# Mutating an antibody Fv against the Doc toxin

Our target was Death on curing protein, the Doc toxin, from Actinomycetes.

Target sequence: MTYLIVLGGDAEDDIVGILEWSVNHFGSSVRDGYLALIEAVLARIADDPELPGSRDRDDLGLGLRTVHLRTGRDEVSPAVRRIANPRHFVVYRQVDEVIEVVRLLHDAMHIPARRILE

Starting Fv, numbered sequentially along each chain: VH: QVQLVQSGAEVKKPGASVKVSCKASGYTFLYYYINWVRQAPRQGLEWMGMIEAGYGNTRYAQKFKDRVTMTRDTSTSTVYMELSSLRSEDTAVYYCARADDFIGLPAGMDYWGQGTLVTVSS VL: DIVMTQTPLSLSVTPGQPASISCRSSESLLDEDDFNLLYWYLHKPGQPPQLLIYLVSKRASGVPDRFSGSGSGTDFTLKISRVEAEDVGVYYCMQNLQPPYTFGGGTKVEIK

Every structure and outcome here was predicted by computer, and none was measured at the bench.

## Heavy D101Y and heavy G104Q

The first design changed CDR-H3, replacing acidic heavy Asp101 with tyrosine and flexible heavy Gly104 with glutamine. The starting Fv could not be placed reliably on the target, so neither old residue had contacts we could name. Predicted affinity after these mutations was reduced. The variant had no dependable pose either, leaving the loss unexplained, and the start remained the current lead.

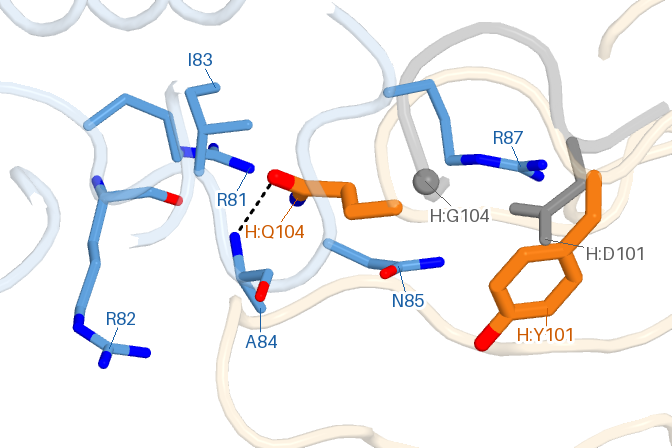
Heavy G104Q and D101Y, with old side chains in gray, new ones in orange, and target residues including Arg81, Asn85 and Arg87 in blue. Here and below, any dashes link polar atoms that lie close in one sampled model; a bond that most other predictions lack is treated as absent in the text.

## Heavy G104S and light Y54N

Here heavy Gly104 became serine, while light Tyr54, in the framework, exchanged its ring for a small amide. Neither had an established partner on the target. Incorporating the pair was predicted to reduce affinity, so both were dropped. The binding geometry stayed too uncertain to tell us why.

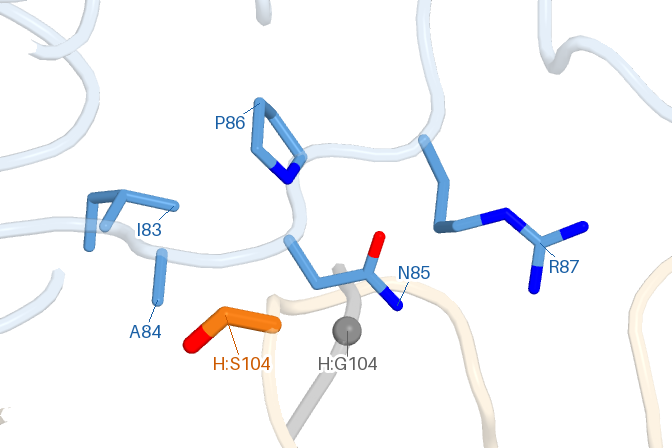
Heavy G104S beside the target stretch from Ile83 to Arg87.

## Heavy D101Y and heavy F102T

This design effectively shifted an aromatic ring back one position in CDR-H3, removing a negative charge along the way. What heavy Asp101 and Phe102 touched in the start was unresolved. The result was likely a poorer binder than the current lead and was set aside. No trustworthy contacts emerged to account for it.

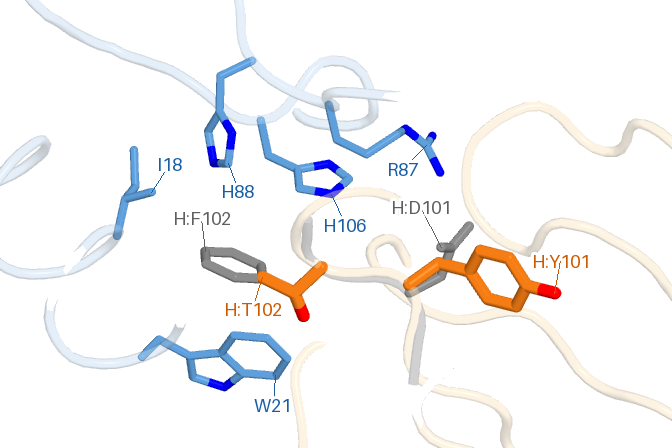
Heavy F102T and D101Y with target Ile18, Trp21, Arg87, His88 and His106.

## Heavy F102Q and heavy I103M

Two hydrophobic neighbors, heavy Phe102 and Ile103, both without assigned contacts, became polar glutamine and flexible methionine. Once these were introduced, the modelled interaction weakened. Losing nonpolar surface might have mattered, but we had no settled complex to check that against. The current lead stood.

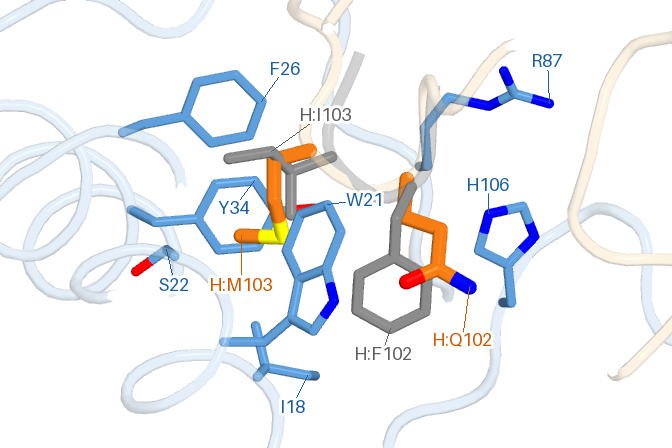
Heavy I103M and F102Q with target residues including Ile18, Trp21, Phe26 and His106.

## Heavy L105F and light E32I

Heavy Leu105 grew into phenylalanine, and acidic light Glu32, in CDR-L1, became nonpolar isoleucine. Their original partners were unknown. As a variant of the current lead, this was predicted to be a weaker binder, and it was not kept. The added hydrophobic surface brought no clear binding mode, and the cause remained open.

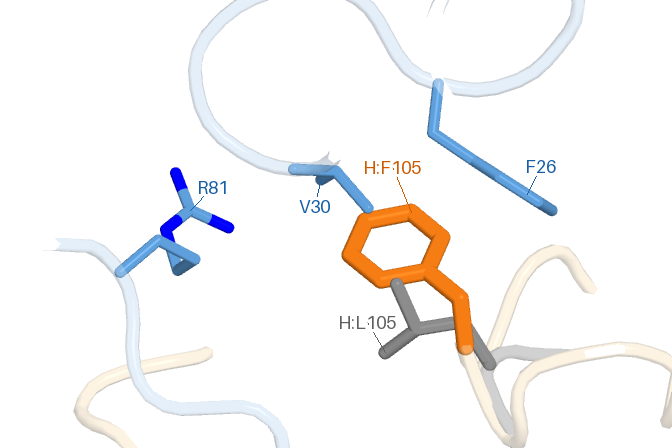
Heavy L105F with target Phe26, Val30 and Arg81.

## Heavy D100T and heavy I103G

In CDR-H3, heavy Asp100 lost its charge and heavy Ile103 its entire side chain, again with no earlier contacts to go on. Computed affinity after the mutations was lower, and the start stayed in place. Glycine can loosen a loop, although with the Fv still unplaced that was only a guess.

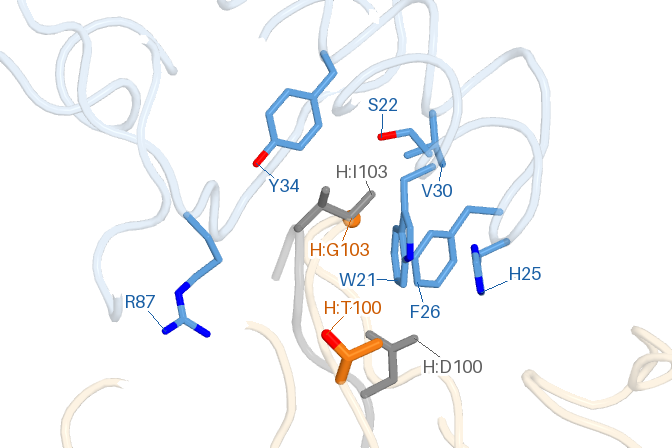
Heavy I103G and D100T with target residues including Trp21, His25, Phe26 and Tyr34.

## Heavy G54A and light D33N

Heavy Gly54, in CDR-H2, gained a methyl group, and light Asp33, in CDR-L1, became its neutral amide counterpart. Neither old residue had defined contacts. Incorporating these mutations was predicted to boost affinity, and this design became the current lead.

Now we had an interface to read. Heavy Ala54 rested against target Ala108. Light Asn33 hydrogen-bonded through its own backbone to target Arg81, and also bonded to the backbone of target Ala84. Alanine plausibly steadied its loop while meeting a small nonpolar patch, and asparagine can donate a side-chain hydrogen bond where aspartate normally cannot. Because they arrived together, we could credit neither alone.

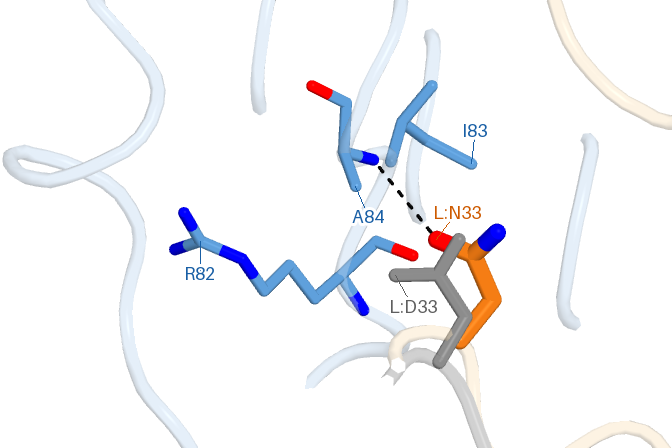
Light D33N with target Arg82, Ile83 and Ala84.

## Heavy F102N and light Y54L

Two aromatic residues were replaced, one by asparagine and one by leucine. In the current lead, heavy Phe102 nestled among target Ile18, Trp21, His88 and His106, with its backbone hydrogen-bonded to that last histidine. Light Tyr54 bonded to the backbone of target His25.

This pair made what was likely a far poorer binder, and it was discarded. The Fv no longer had a definite position on the target. Asparagine was probably too small and polar for that largely aromatic pocket, and the leucine side chain offered no hydrogen bond. Either could have been responsible.

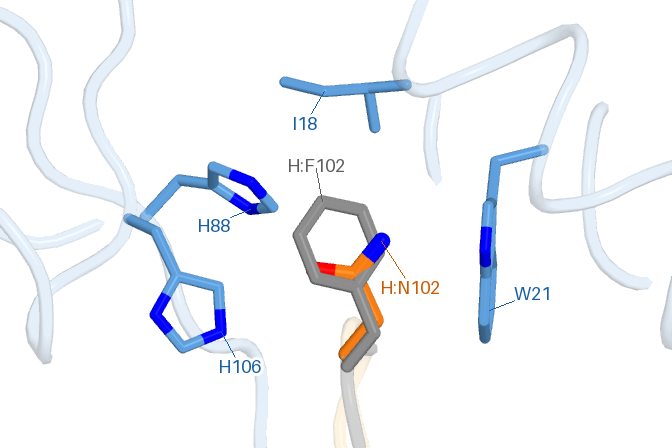
Heavy F102N with target Ile18, Trp21, His88 and His106.

## Heavy Y31L and heavy G104S

Leucine replaced heavy Tyr31 in CDR-H1, which lay against target His106 and Met109. Serine replaced heavy Gly104, which only grazed target Asn85 and Arg87. Once both were in, the predicted interaction weakened sharply, and the current lead was retained.

No new contacts could be assigned with confidence. Leucine may have been a poor substitute for a flat ring against histidine and methionine, or CDR-H3 may have needed the backbone freedom of glycine.

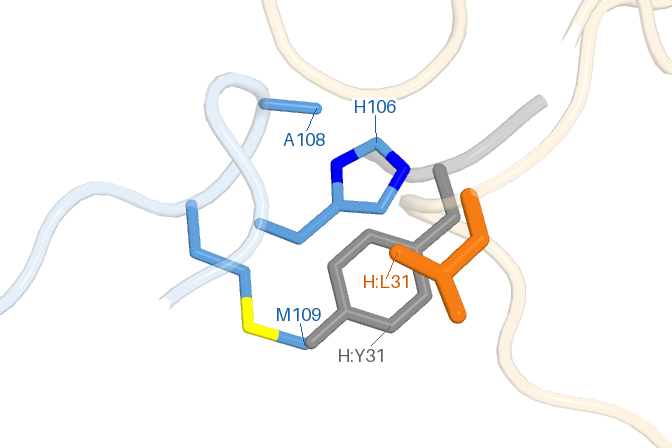
Heavy Y31L with target His106, Ala108 and Met109.

## Heavy D100V and light F35Y

Heavy Asp100, which leaned on target Trp21, became valine. Light Phe35 in CDR-L1, which contacted target Val30 and Arg81, gained a hydroxyl. This variant was expected to be a much weaker binder than the current lead and went no further.

The pose became uncertain, so any explanation was tentative. Valine branches close to the backbone and might have distorted CDR-H3, while the tyrosine hydroxyl might have been buried without a partner.

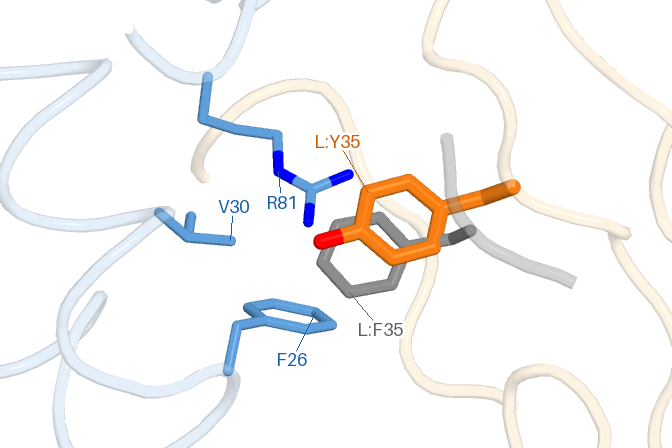
Light F35Y with target Phe26, Val30 and Arg81.

## Heavy L105I and light Y54Q

Heavy Leu105, which sat against target Phe26 and Val30, became its isomer isoleucine. Light Tyr54, hydrogen-bonded to the backbone of target His25, became glutamine. Predicted affinity after these mutations was improved, and both were carried forward.

Heavy Ile105 touched target Phe26, and light Gln54 preserved the bond to target His25. Elsewhere, the backbone of heavy Asp101 gained a hydrogen bond to target Arg87, suggesting that CDR-H3 had settled differently. Glutamine may have combined the reach and polarity that asparagine and leucine each only partly offered at light position 54, though none was tested alone.

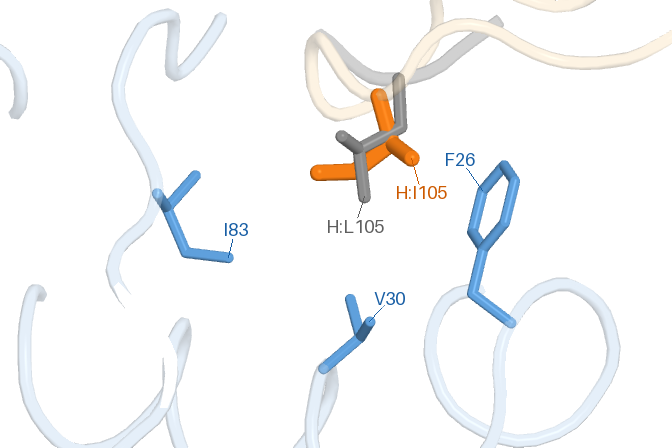
Heavy L105I with target Phe26, Val30 and Ile83.

## Heavy D100S and light Y101H

Serine replaced heavy Asp100, which was still against target Trp21. Histidine replaced light Tyr101 in CDR-L3, which had no consistent contact with the target. Incorporating the two was predicted to boost affinity greatly, making this the current lead.

The contacts did not explain the gain. Heavy Ser100 merely brushed target Trp21, light His101 found no lasting partner on the target, and the backbone bond from heavy Asp101 to target Arg87 disappeared. Threonine and valine had also removed the charge at heavy position 100, in designs that fared worse. Perhaps small, unbranched serine suited the loop better, or perhaps the histidine helped from within the Fv.

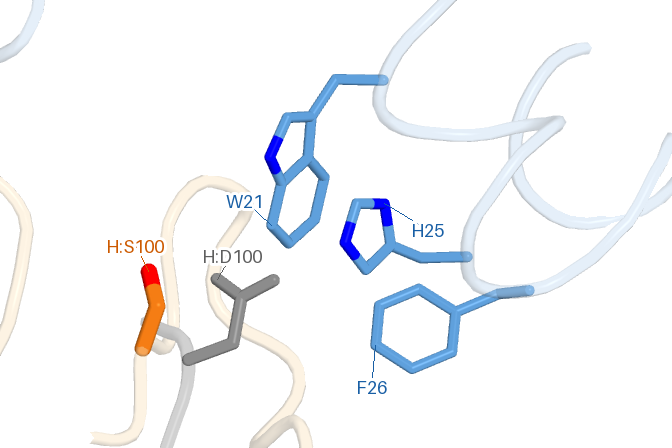
Heavy D100S with target Trp21, His25 and Phe26.

## Heavy D101S and heavy I103V

This design shortened two CDR-H3 side chains. In the current lead, heavy Asp101 formed a salt bridge with target Arg87, and heavy Ile103 fitted against target Trp21, Ser22, Phe26 and Tyr34. With serine and valine in their places, the Fv was likely a poorer binder, and neither was adopted.

Heavy Ser101 still hydrogen-bonded to target Arg87, which picked up a salt bridge with heavy Glu52. Heavy Val103 kept the aromatic partners but no longer reached target Ser22. The substitute bridge apparently did not make up for the lost charge, the looser packing, or both.

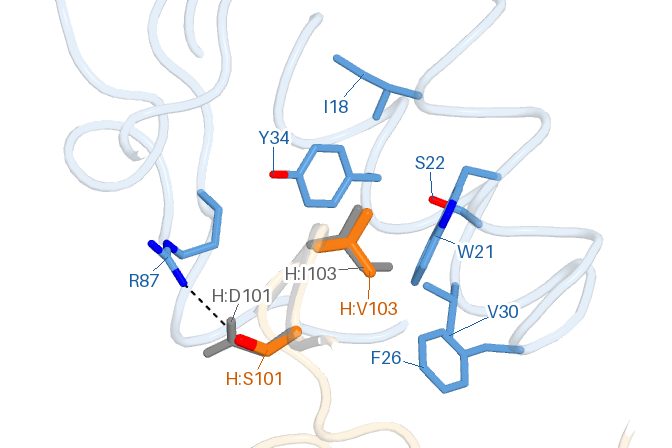
Heavy I103V and D101S with target residues including Trp21, Ser22, Phe26, Tyr34 and Arg87.

## Heavy D101N and heavy F102I

Asparagine replaced heavy Asp101, the charged partner of target Arg87. Isoleucine replaced heavy Phe102 in its pocket of target Ile18, Trp21, His88 and His106. Once these were introduced, the computed interaction weakened greatly, leaving the current lead unchanged.

Heavy Asn101 held target Arg87 only through a backbone hydrogen bond, and heavy Glu52 again supplied a salt bridge. Heavy Ile102 kept its backbone bond to target His106, but its packing shrank to target Trp21 alone. The pocket seemed to need a broad ring as well as hydrophobicity, although the missing charge could have shared the blame.

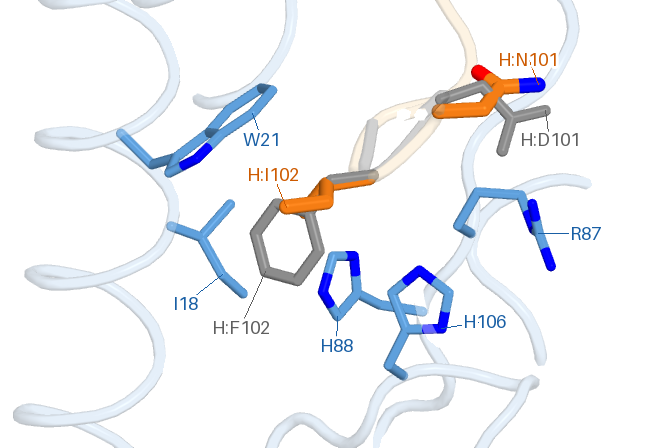
Heavy F102I and D101N with target Ile18, Trp21, Arg87, His88 and His106.

## Heavy I105L and light Q54Y

These mutations restored two starting residues. Heavy Ile105 by now touched both Phe26 and Val30 of the target, and light Gln54 bonded to the backbone of target His25. As a variant of the current lead, the reversion was predicted to be a weaker binder and was rejected.

Yet its contacts looked richer. Heavy Leu105 kept both partners, and light Tyr54 kept the hydrogen bond while pressing against target His25 and Phe26. Light Lys58 also reached target Phe26, touching it and bonding to its backbone. These contacts did not explain the loss, but the outcome agreed with the earlier preference for isoleucine and glutamine as a pair.

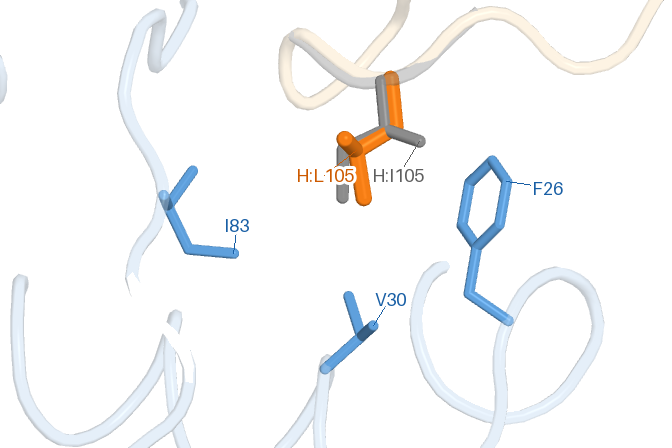
Heavy I105L with target Phe26, Val30 and Ile83.

## Heavy G54A, D100S and L105I with light D33N, Y54Q and Y101H

The best design overall carried these six mutations. It had a confidently modelled interface and was predicted to bind far better than the start.

Final sequence: VH: QVQLVQSGAEVKKPGASVKVSCKASGYTFLYYYINWVRQAPRQGLEWMGMIEAAYGNTRYAQKFKDRVTMTRDTSTSTVYMELSSLRSEDTAVYYCARASDFIGIPAGMDYWGQGTLVTVSS VL: DIVMTQTPLSLSVTPGQPASISCRSSESLLDENDFNLLYWYLHKPGQPPQLLIQLVSKRASGVPDRFSGSGSGTDFTLKISRVEAEDVGVYYCMQNLQPPHTFGGGTKVEIK

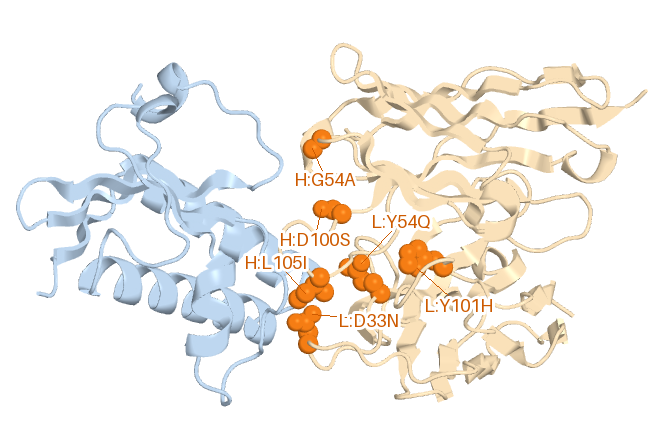
The whole final complex, with the target in pale blue, the binder in pale orange, and side chains that differ from the start as orange spheres.

So what did this target want? The predictions favored a hydrophobic CDR-H3 against the helical surface around target Trp21 and Phe26: an aromatic ring at heavy position 102, also reaching target His88 and His106, and isoleucines at heavy 103 and 105. Beside them, they favored an acid at heavy 101 for target Arg87, with small serine and glycine at heavy 100 and 104.

Around that core, the favored design set aromatic heavy Tyr31 and Tyr55 and small heavy Ala54 along target His106 to His110. Light Phe35 and Leu55 supplied nonpolar surface for target Val30 and Phe26, respectively. Polar residues made the surrounding hydrogen bonds: light Glu32 to target Asn85, light Asn33 to target Arg81 and Ala84, and light Gln54 to target His25.

The predictions disfavored designs that removed the ring at heavy 31 or 102, neutralized heavy 101, trimmed heavy 103, enlarged heavy 104, put threonine or valine at heavy 100, or added a hydroxyl at light 35. Every mutation came with a partner, so each single-position preference remained an inference.